# Shaping an antibody interface against a DUF2492 family protein

Our target is a DUF2492 family protein: MSSIHGHEVLQMMLASGESFTTEQLISTIEARFGSAARFHTCSAENMTASMLVQFLSERGKFIPHDTGFTTSASKICQH

We start from this antibody Fv, with its heavy chain (HC) and light chain (LC) each numbered sequentially: VH: QVQLVQSGAEVKKPGASVKVSCKAFGYTFTSHVIHWVRQAPGQGLEWVGWINPRSGRTNYAQKFQGRVTMTRDTSISTAYMELSRLRSDDTAVYYCARLPPPYLALDIWGQGTMVTVSS VL: DIQMTQSPSSVSASVGDRVTIACRASESVSSDLNWYQQRPGKAPQLLIYAASSLQSGVPSRFSGSGSGTDFTLTINSLQPEDFATYYCQQVRYLPFTFGGGTKLEIK

Computed backbone of the complex, before any changes:
Amino acid sequence: MSSIHGHEVLQMMLASGESFTTEQLISTIEARFGSAARFHTCSAENMTASMLVQFLSERGKFIPHDTGFTTSASKICQH
Amino acid sequence: QVQLVQSGAEVKKPGASVKVSCKAFGYTFTSHVIHWVRQAPGQGLEWVGWINPRSGRTNYAQKFQGRVTMTRDTSISTAYMELSRLRSDDTAVYYCARLPPPYLALDIWGQGTMVTVSS
Amino acid sequence: DIQMTQSPSSVSASVGDRVTIACRASESVSSDLNWYQQRPGKAPQLLIYAASSLQSGVPSRFSGSGSGTDFTLTINSLQPEDFATYYCQQVRYLPFTFGGGTKLEIK
């Protein structure tokens, strides 16, 4: 099973129009990609969904909104 | 039973506004984004935009920016789309539909509202 | 904006036939591709999501395949109720865009 790039998660968030809590986002990622899926970025690999969400949060990829967070197209283009 | 029920047909003159309603039944209204799609007579489907009923956030196709306003009233589980400065080429059936994650598909559609703009 | 091109624009077929409808995206949409059926005078109904996943309640004679830019809807053993127009839709990038539709006429 190939690793899934973190851009896929950011793009899903942007297209959905939803705002997510951490728990909701992890659940959604696992429902879409499978609980056994692994994720990578340009600088990290072999992450679970939970690890990816933390990684993206630490890199400033999320924008606070409502009771959770969203992302934006400009965040997807950043490295 | 999950369904979306829309307001009735409208006939408008150019320059007027129309407000179409979309009432949700059988699910938690605030749990899913509502999309609006239109279809001119004999034509294909065109995406207008979405509203997140929890937050009230919206996203509009650029073509409609400045003329469309999407709102909702969560107390009656109803979404609205208002289109202003109507032109004859706004004549179409307007649909609301919900889009649940994780698979981003318009799984439940309203029955459609015909809006006719004629001089 | 992602351009979605459907072919053919119309097709005439007999009950029991196999029909294949194509949809091409102007750039990759991964598997974020849906198929809808619209019967005359009715709202569209979801058939296929995520390129190949069958929506609940949709007959198994419908199937979807493809990823990236090239996608196919197949109807096996065409039935009289399958007379409709079929639309693909990409849901990867806003604005979401639809194909121009394929009208299926049953002889």

Every structure and binding outcome we discuss is a computed prediction, and none has been measured.

## CDR-L3 and the target helix around Q11

We begin with LC F96N, at a phenylalanine whose ring rests against target A15. The modelled interaction gets weaker, so the starting Fv remains our working design, the one each new candidate is built from and compared with. The variant cannot be placed reliably on the target, but a small polar amide is probably a poor substitute for a ring covering an alanine methyl group.

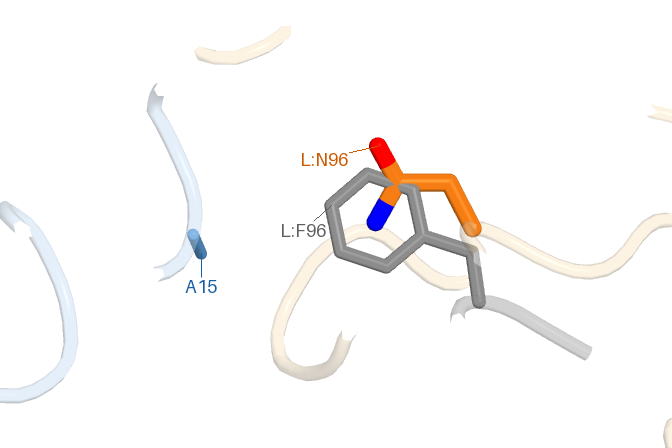
LC F96N beside target A15, with the old side chain in gray, the new one in orange and the target in blue. The close-ups each come from a single predicted structure, whose polar contacts are dashed; the discussion ignores those that don't recur across predictions.

In the same loop, LC Y93E replaces a tyrosine that lies against target Q11. This weakens the modelled interaction, and we keep the tyrosine. We have no dependable view of the glutamate, though the likely cost is trading a broad packing surface for a charge that prefers water.

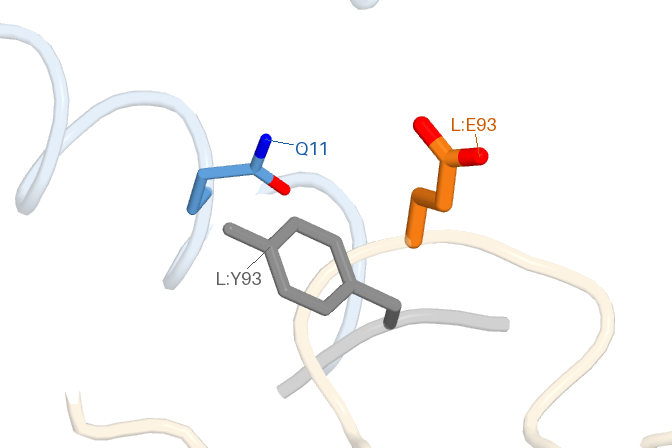
LC Y93E, shown with target Q11.

Next door, LC L94V shortens a leucine that only grazes target L14. The modelled interaction is weaker, so leucine stays. With the variant's position uncertain, so faint a contact does little to explain the loss.

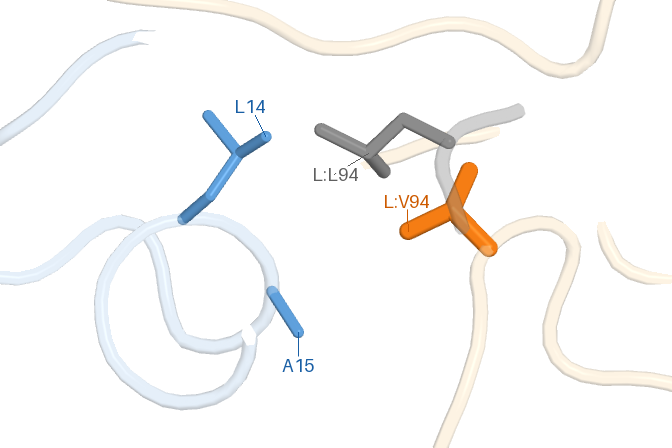
LC L94V near target L14 and A15.

## The heavy-chain loops and their neighbours

Now we cross to CDR-H2, where HC R57K changes an arginine that leans on H65 in a target loop. The modelled interaction holds about level, and the working design keeps its arginine. Lysine preserves the positive charge and a long, flexible side chain, which may be enough, although its own contacts are unresolved.

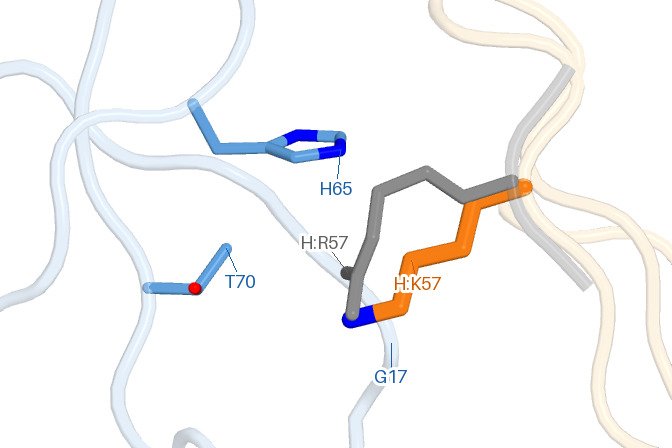
HC R57K with target G17, H65 and T70.

In CDR-H3, HC P102Y replaces a proline nestled against the target's helical A31 and R32. We get a weaker modelled interaction and drop the candidate. No trustworthy pose emerges. Proline is compact and restricts the backbone, so tyrosine could either crowd the helix or loosen the loop.

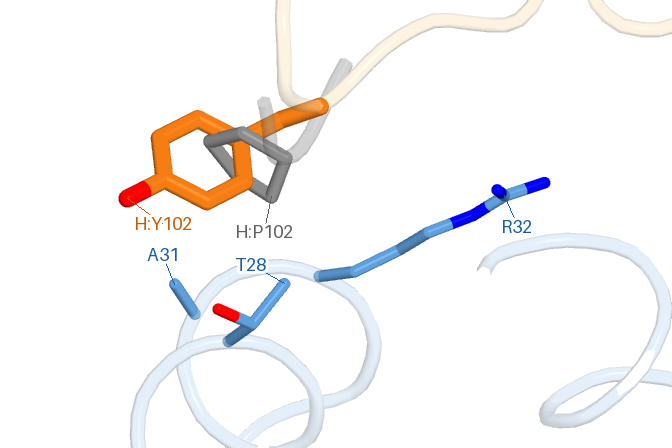
HC P102Y alongside target T28, A31 and R32.

The next candidate combines HC S31G, HC R57F and HC L104R. The serine brushes target E18, the arginine meets target H65, and the leucine covers target A15 and S16. Together the changes weaken the modelled interaction, and none is kept. Putting a charge into the leucine's packing site is a plausible cause, but we have neither a reliable structure nor a test of that change alone.

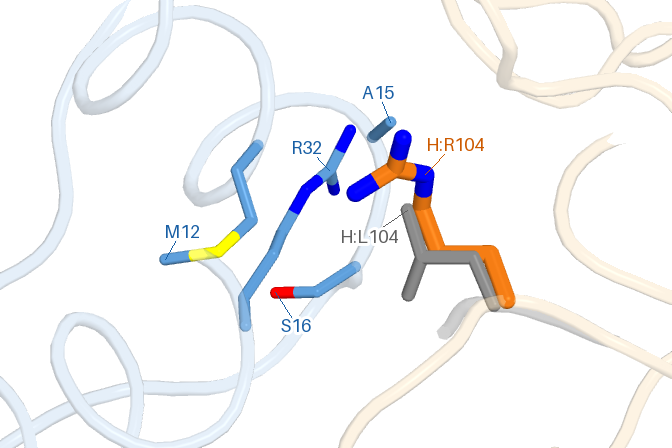
HC L104R laid onto the earlier design's pose, with target M12, A15, S16 and R32.

Now take HC V33T and HC S55R together with LC S30G and LC V91I. HC V33 sits against target G17 and E18, HC S55 skims target H65 and D66, LC V91 just reaches target A15, and LC S30 has no lasting contact. The modelled interaction comes out weaker, and the working design stands. The binding geometry is uncertain. Threonine may bring an unwelcome hydroxyl into a packed spot, but any of these changes could be responsible.

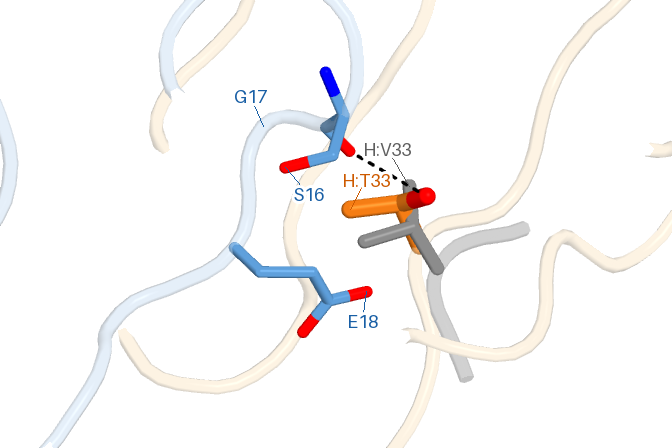
HC V33T next to target S16, G17 and E18.

## CDR-H2 and the light chain's polar contacts

Consider HC S55D, at that same serine on the fringe of target H65 and D66. The modelled interaction gets stronger, and this candidate becomes the working design. The aspartate packs against target H65 and hydrogen-bonds to it, while HC R57 gains a hydrogen bond to the backbone of target E18. The carboxylate reaches farther than a serine hydroxyl, which probably turns a glancing contact into a defined one.

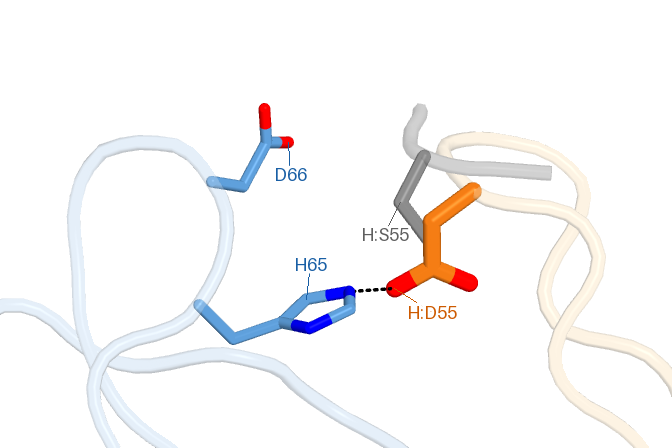
HC S55D with target H65 and D66.

On that background come HC W50Y, LC D32N and LC R92Y. The tryptophan lies against target G17, and the aspartate forms a salt bridge with target R32. The arginine makes a salt bridge with target E8, and also meets target Q11 through packing and a backbone hydrogen bond. The result is a stronger modelled interaction, and we carry all three changes forward.

HC Y50 still covers target G17, LC N32 hydrogen-bonds to target R32, and LC Y92 lies across target E8 and Q11. Elsewhere, HC L104 reaches target M12, and LC S30 gains a hydrogen bond to target E8. Notice that the salt bridges are gone. Charged groups are costly to pull out of water, so neutral contacts may be the better bargain here, though we cannot credit any one change yet.

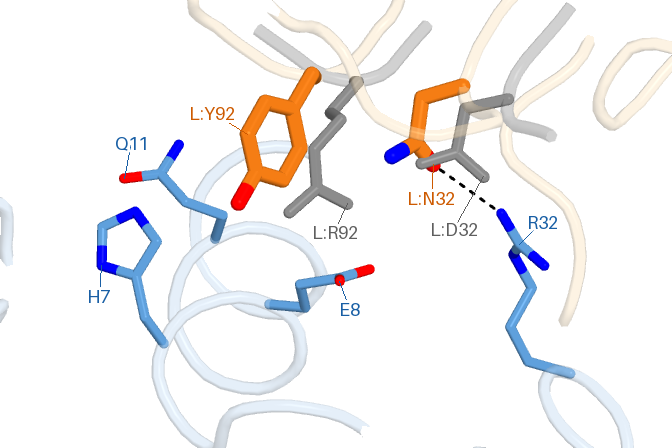
LC R92Y and LC D32N, with target H7, E8, Q11 and R32.

HC D55S restores the original serine in place of the aspartate bonded to target H65. The modelled interaction weakens, so we retain aspartate. Serine once again only skims target H65 and D66. Having seen the swap in both directions, we can reasonably infer that the bond to the histidine helps.

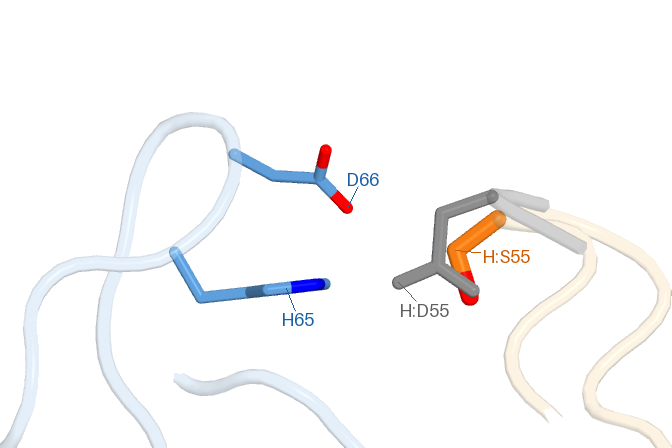
HC D55S beside target H65 and D66.

LC Y92R is also a reversion, replacing the ring that spans target E8 and Q11. It leaves the modelled interaction weaker, and tyrosine stays. Arginine recovers its salt bridge with target E8, while LC S30 loses its bond to that residue. HC Y50 and LC L94 even gain contacts with target L14. This isolates tyrosine as the preferred residue of the two, perhaps because its packing and the accompanying serine bond outweigh the charge pair.

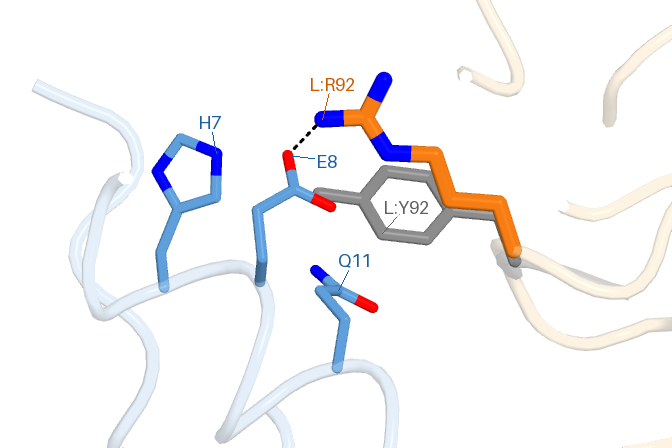
LC Y92R facing target H7, E8 and Q11.

Next we have HC Y50R, HC N52V and HC L104I. The tyrosine rests on target G17, the asparagine hydrogen-bonds to that glycine's backbone, and the leucine touches target M12, A15 and S16. The modelled interaction becomes far weaker, and we discard the set.

The new arginine bonds to the backbone of target S16, the valine merely packs against target G17, and the isoleucine contacts target R32 instead of the leucine's partners. CDR-H3 picks up other contacts, but HC V33 loses target G17 and LC Y92 loses target E8. That suggests a disturbed fit across the interface, with no single change identifiable as the cause.

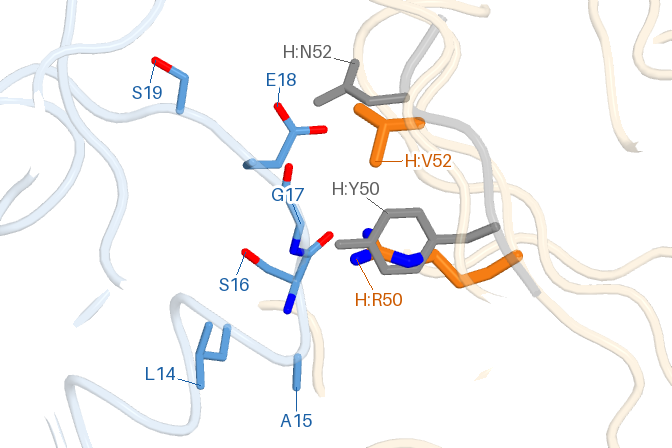
HC Y50R and HC N52V along the target stretch from L14 to S19.

## CDR-H3 and the target surface around A15 and R32

HC Y103P changes a tyrosine that hydrogen-bonds to the backbone of target A31 and leans on target R32. Here the modelled interaction gets weaker, and the working design is unchanged. Proline makes no persistent contact. HC Y50 gains a bond to the backbone of target L14, but HC P102 loses target A31, HC L104 loses target M12, and LC S30 loses its bond to target E8. Another proline in this proline-rich loop may force an unsuitable backbone shape.

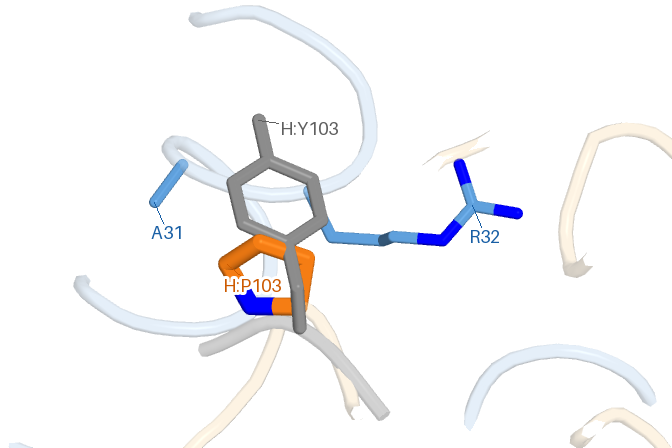
HC Y103P with target A31 and R32.

HC Y103L replaces the same tyrosine, with the same contacts to target A31 and R32 at stake. The modelled interaction strengthens, and leucine joins the working design. The backbones of HC L103 and HC P102 now hydrogen-bond to target R32, HC L104 packs against that arginine, and HC P101 reaches target E18. The ring is apparently dispensable, and leucine may let the loop settle around the arginine in a way proline cannot.

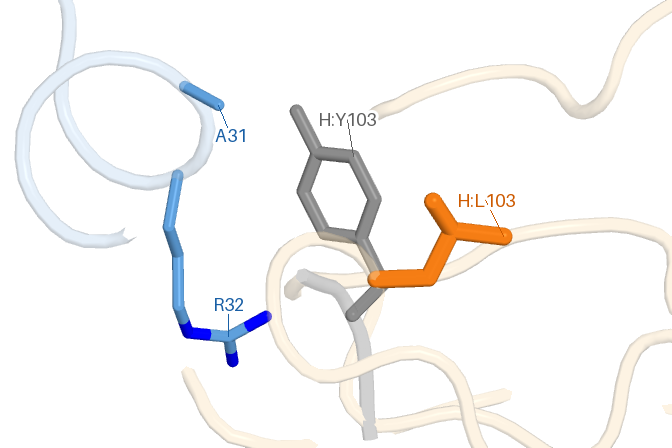
HC Y103L with target A31 and R32.

Another candidate brings together HC N52Y, HC D55I, HC L104Q and LC L94T. The asparagine bonds to the backbone of target G17, and the aspartate to target H65. HC L104 touches target M12, A15, S16 and R32, while LC L94 by now rests on target A15. A far weaker modelled interaction follows, and we keep none of this. We cannot assign new contacts with confidence. Still, the set removes established hydrogen-bonding groups and makes nonpolar packing sites polar, and either could be costly.

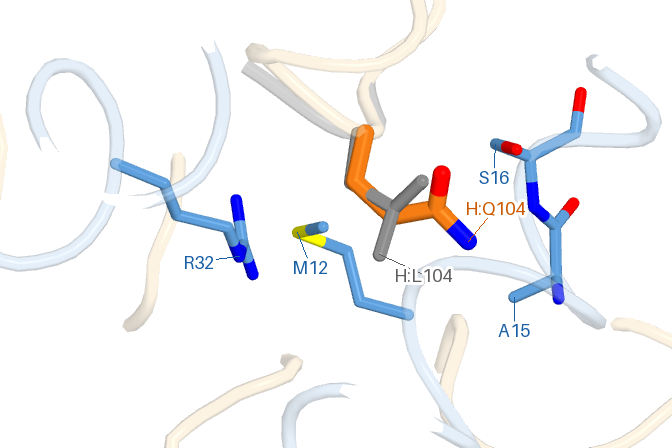
HC L104Q laid onto the earlier design's pose, among target M12, A15, S16 and R32.

Now consider HC R54K, HC P100N, HC P101V and HC L106F. In the working design, HC R54 forms salt bridges with target E18 and D66 and bonds to the backbone of target S19. HC P101 touches target E18 and F20, while HC P100 and HC L106 have no consistent partner on the target. The modelled interaction grows stronger, and we adopt all four changes.

Of the new residues, only HC V101 holds a steady contact, against target S16 and E18. The arginine's bonds disappear, HC P102 loses target T28, and HC L104 loses target S16. These contacts do not explain the gain. Removing prolines might relax CDR-H3, but that is conjecture.

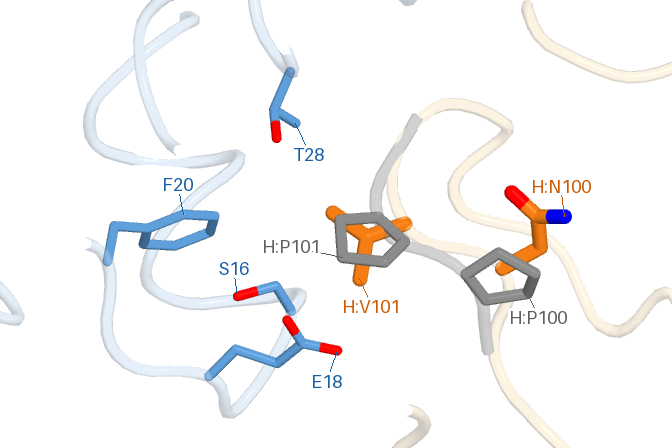
HC P101V and HC P100N, with target S16, E18, F20 and T28.

On the light-chain side of this surface, LC L94D replaces the leucine resting on target A15. The modelled interaction turns weaker, so we keep leucine. Aspartate finds no stable contact, probably because a short, charged side chain has little to gain beside a methyl group. Valine also fell short here, which suggests that reach matters as well as nonpolar character.

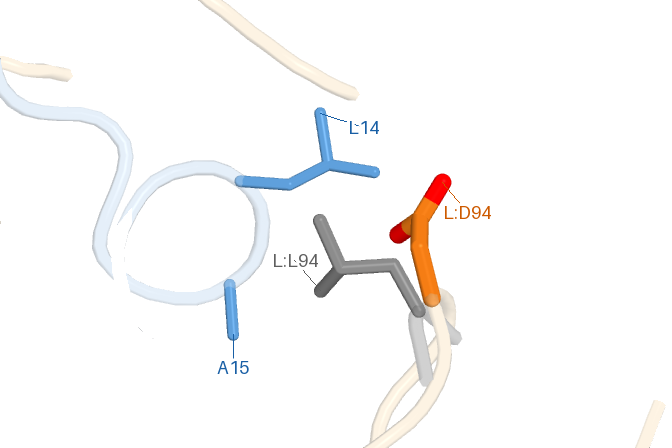
LC L94D near target L14 and A15.

## The whole interface

The best design overall carries HC W50Y, R54K, S55D, P100N, P101V, Y103L and L106F, together with LC D32N and R92Y. Its modelled interaction is far stronger than that of the starting Fv, and its interface is predicted with confidence.

Here is its sequence: VH: QVQLVQSGAEVKKPGASVKVSCKAFGYTFTSHVIHWVRQAPGQGLEWVGYINPKDGRTNYAQKFQGRVTMTRDTSISTAYMELSRLRSDDTAVYYCARLNVPLLAFDIWGQGTMVTVSS VL: DIQMTQSPSSVSASVGDRVTIACRASESVSSNLNWYQQRPGKAPQLLIYAASSLQSGVPSRFSGSGSGTDFTLTINSLQPEDFATYYCQQVYYLPFTFGGGTKLEIK

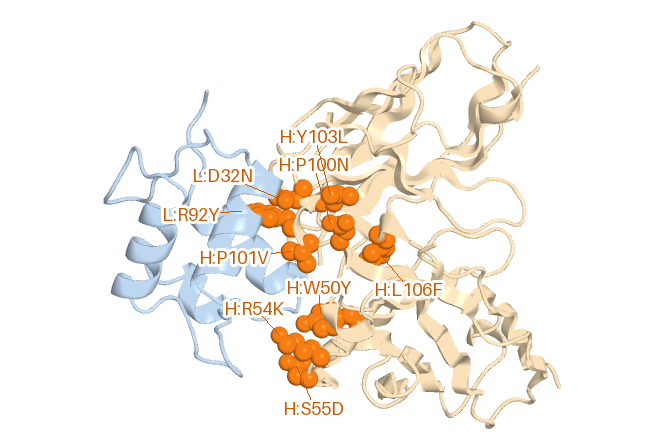
The final complex, with the target in pale blue, the binder in pale orange and the side chains that differ from the start as orange spheres.

So what does this target want from a binder? Along its helix from E8 to S16, the predictions favor aromatic and nonpolar cover: LC Y92 and LC Y93 around target Q11, and LC L94, LC F96 and HC L104 around target A15. Beside target E8, they prefer the ring of LC Y92 even to a salt-bridging arginine.

At the target's loops, they favor close packing combined with well-placed hydrogen bonds. HC V33, HC Y50 and HC V101 line target G17 and E18, and HC N52 bonds to the glycine's backbone, although those positions were only changed in groups. The evidence is more direct for HC D55, which bonds to target H65 alongside HC R57 and is preferred to serine despite the like charge of target D66 nearby.

Around target R32, the favored arrangement is neutral, with the amide of LC N32 and the backbones of HC P102 and HC L103 providing hydrogen bonds. The predictions argue against a bulky tyrosine at HC 102, a proline at HC 103, and shorter or charged replacements for the CDR-L3 side chains that cover the target helix.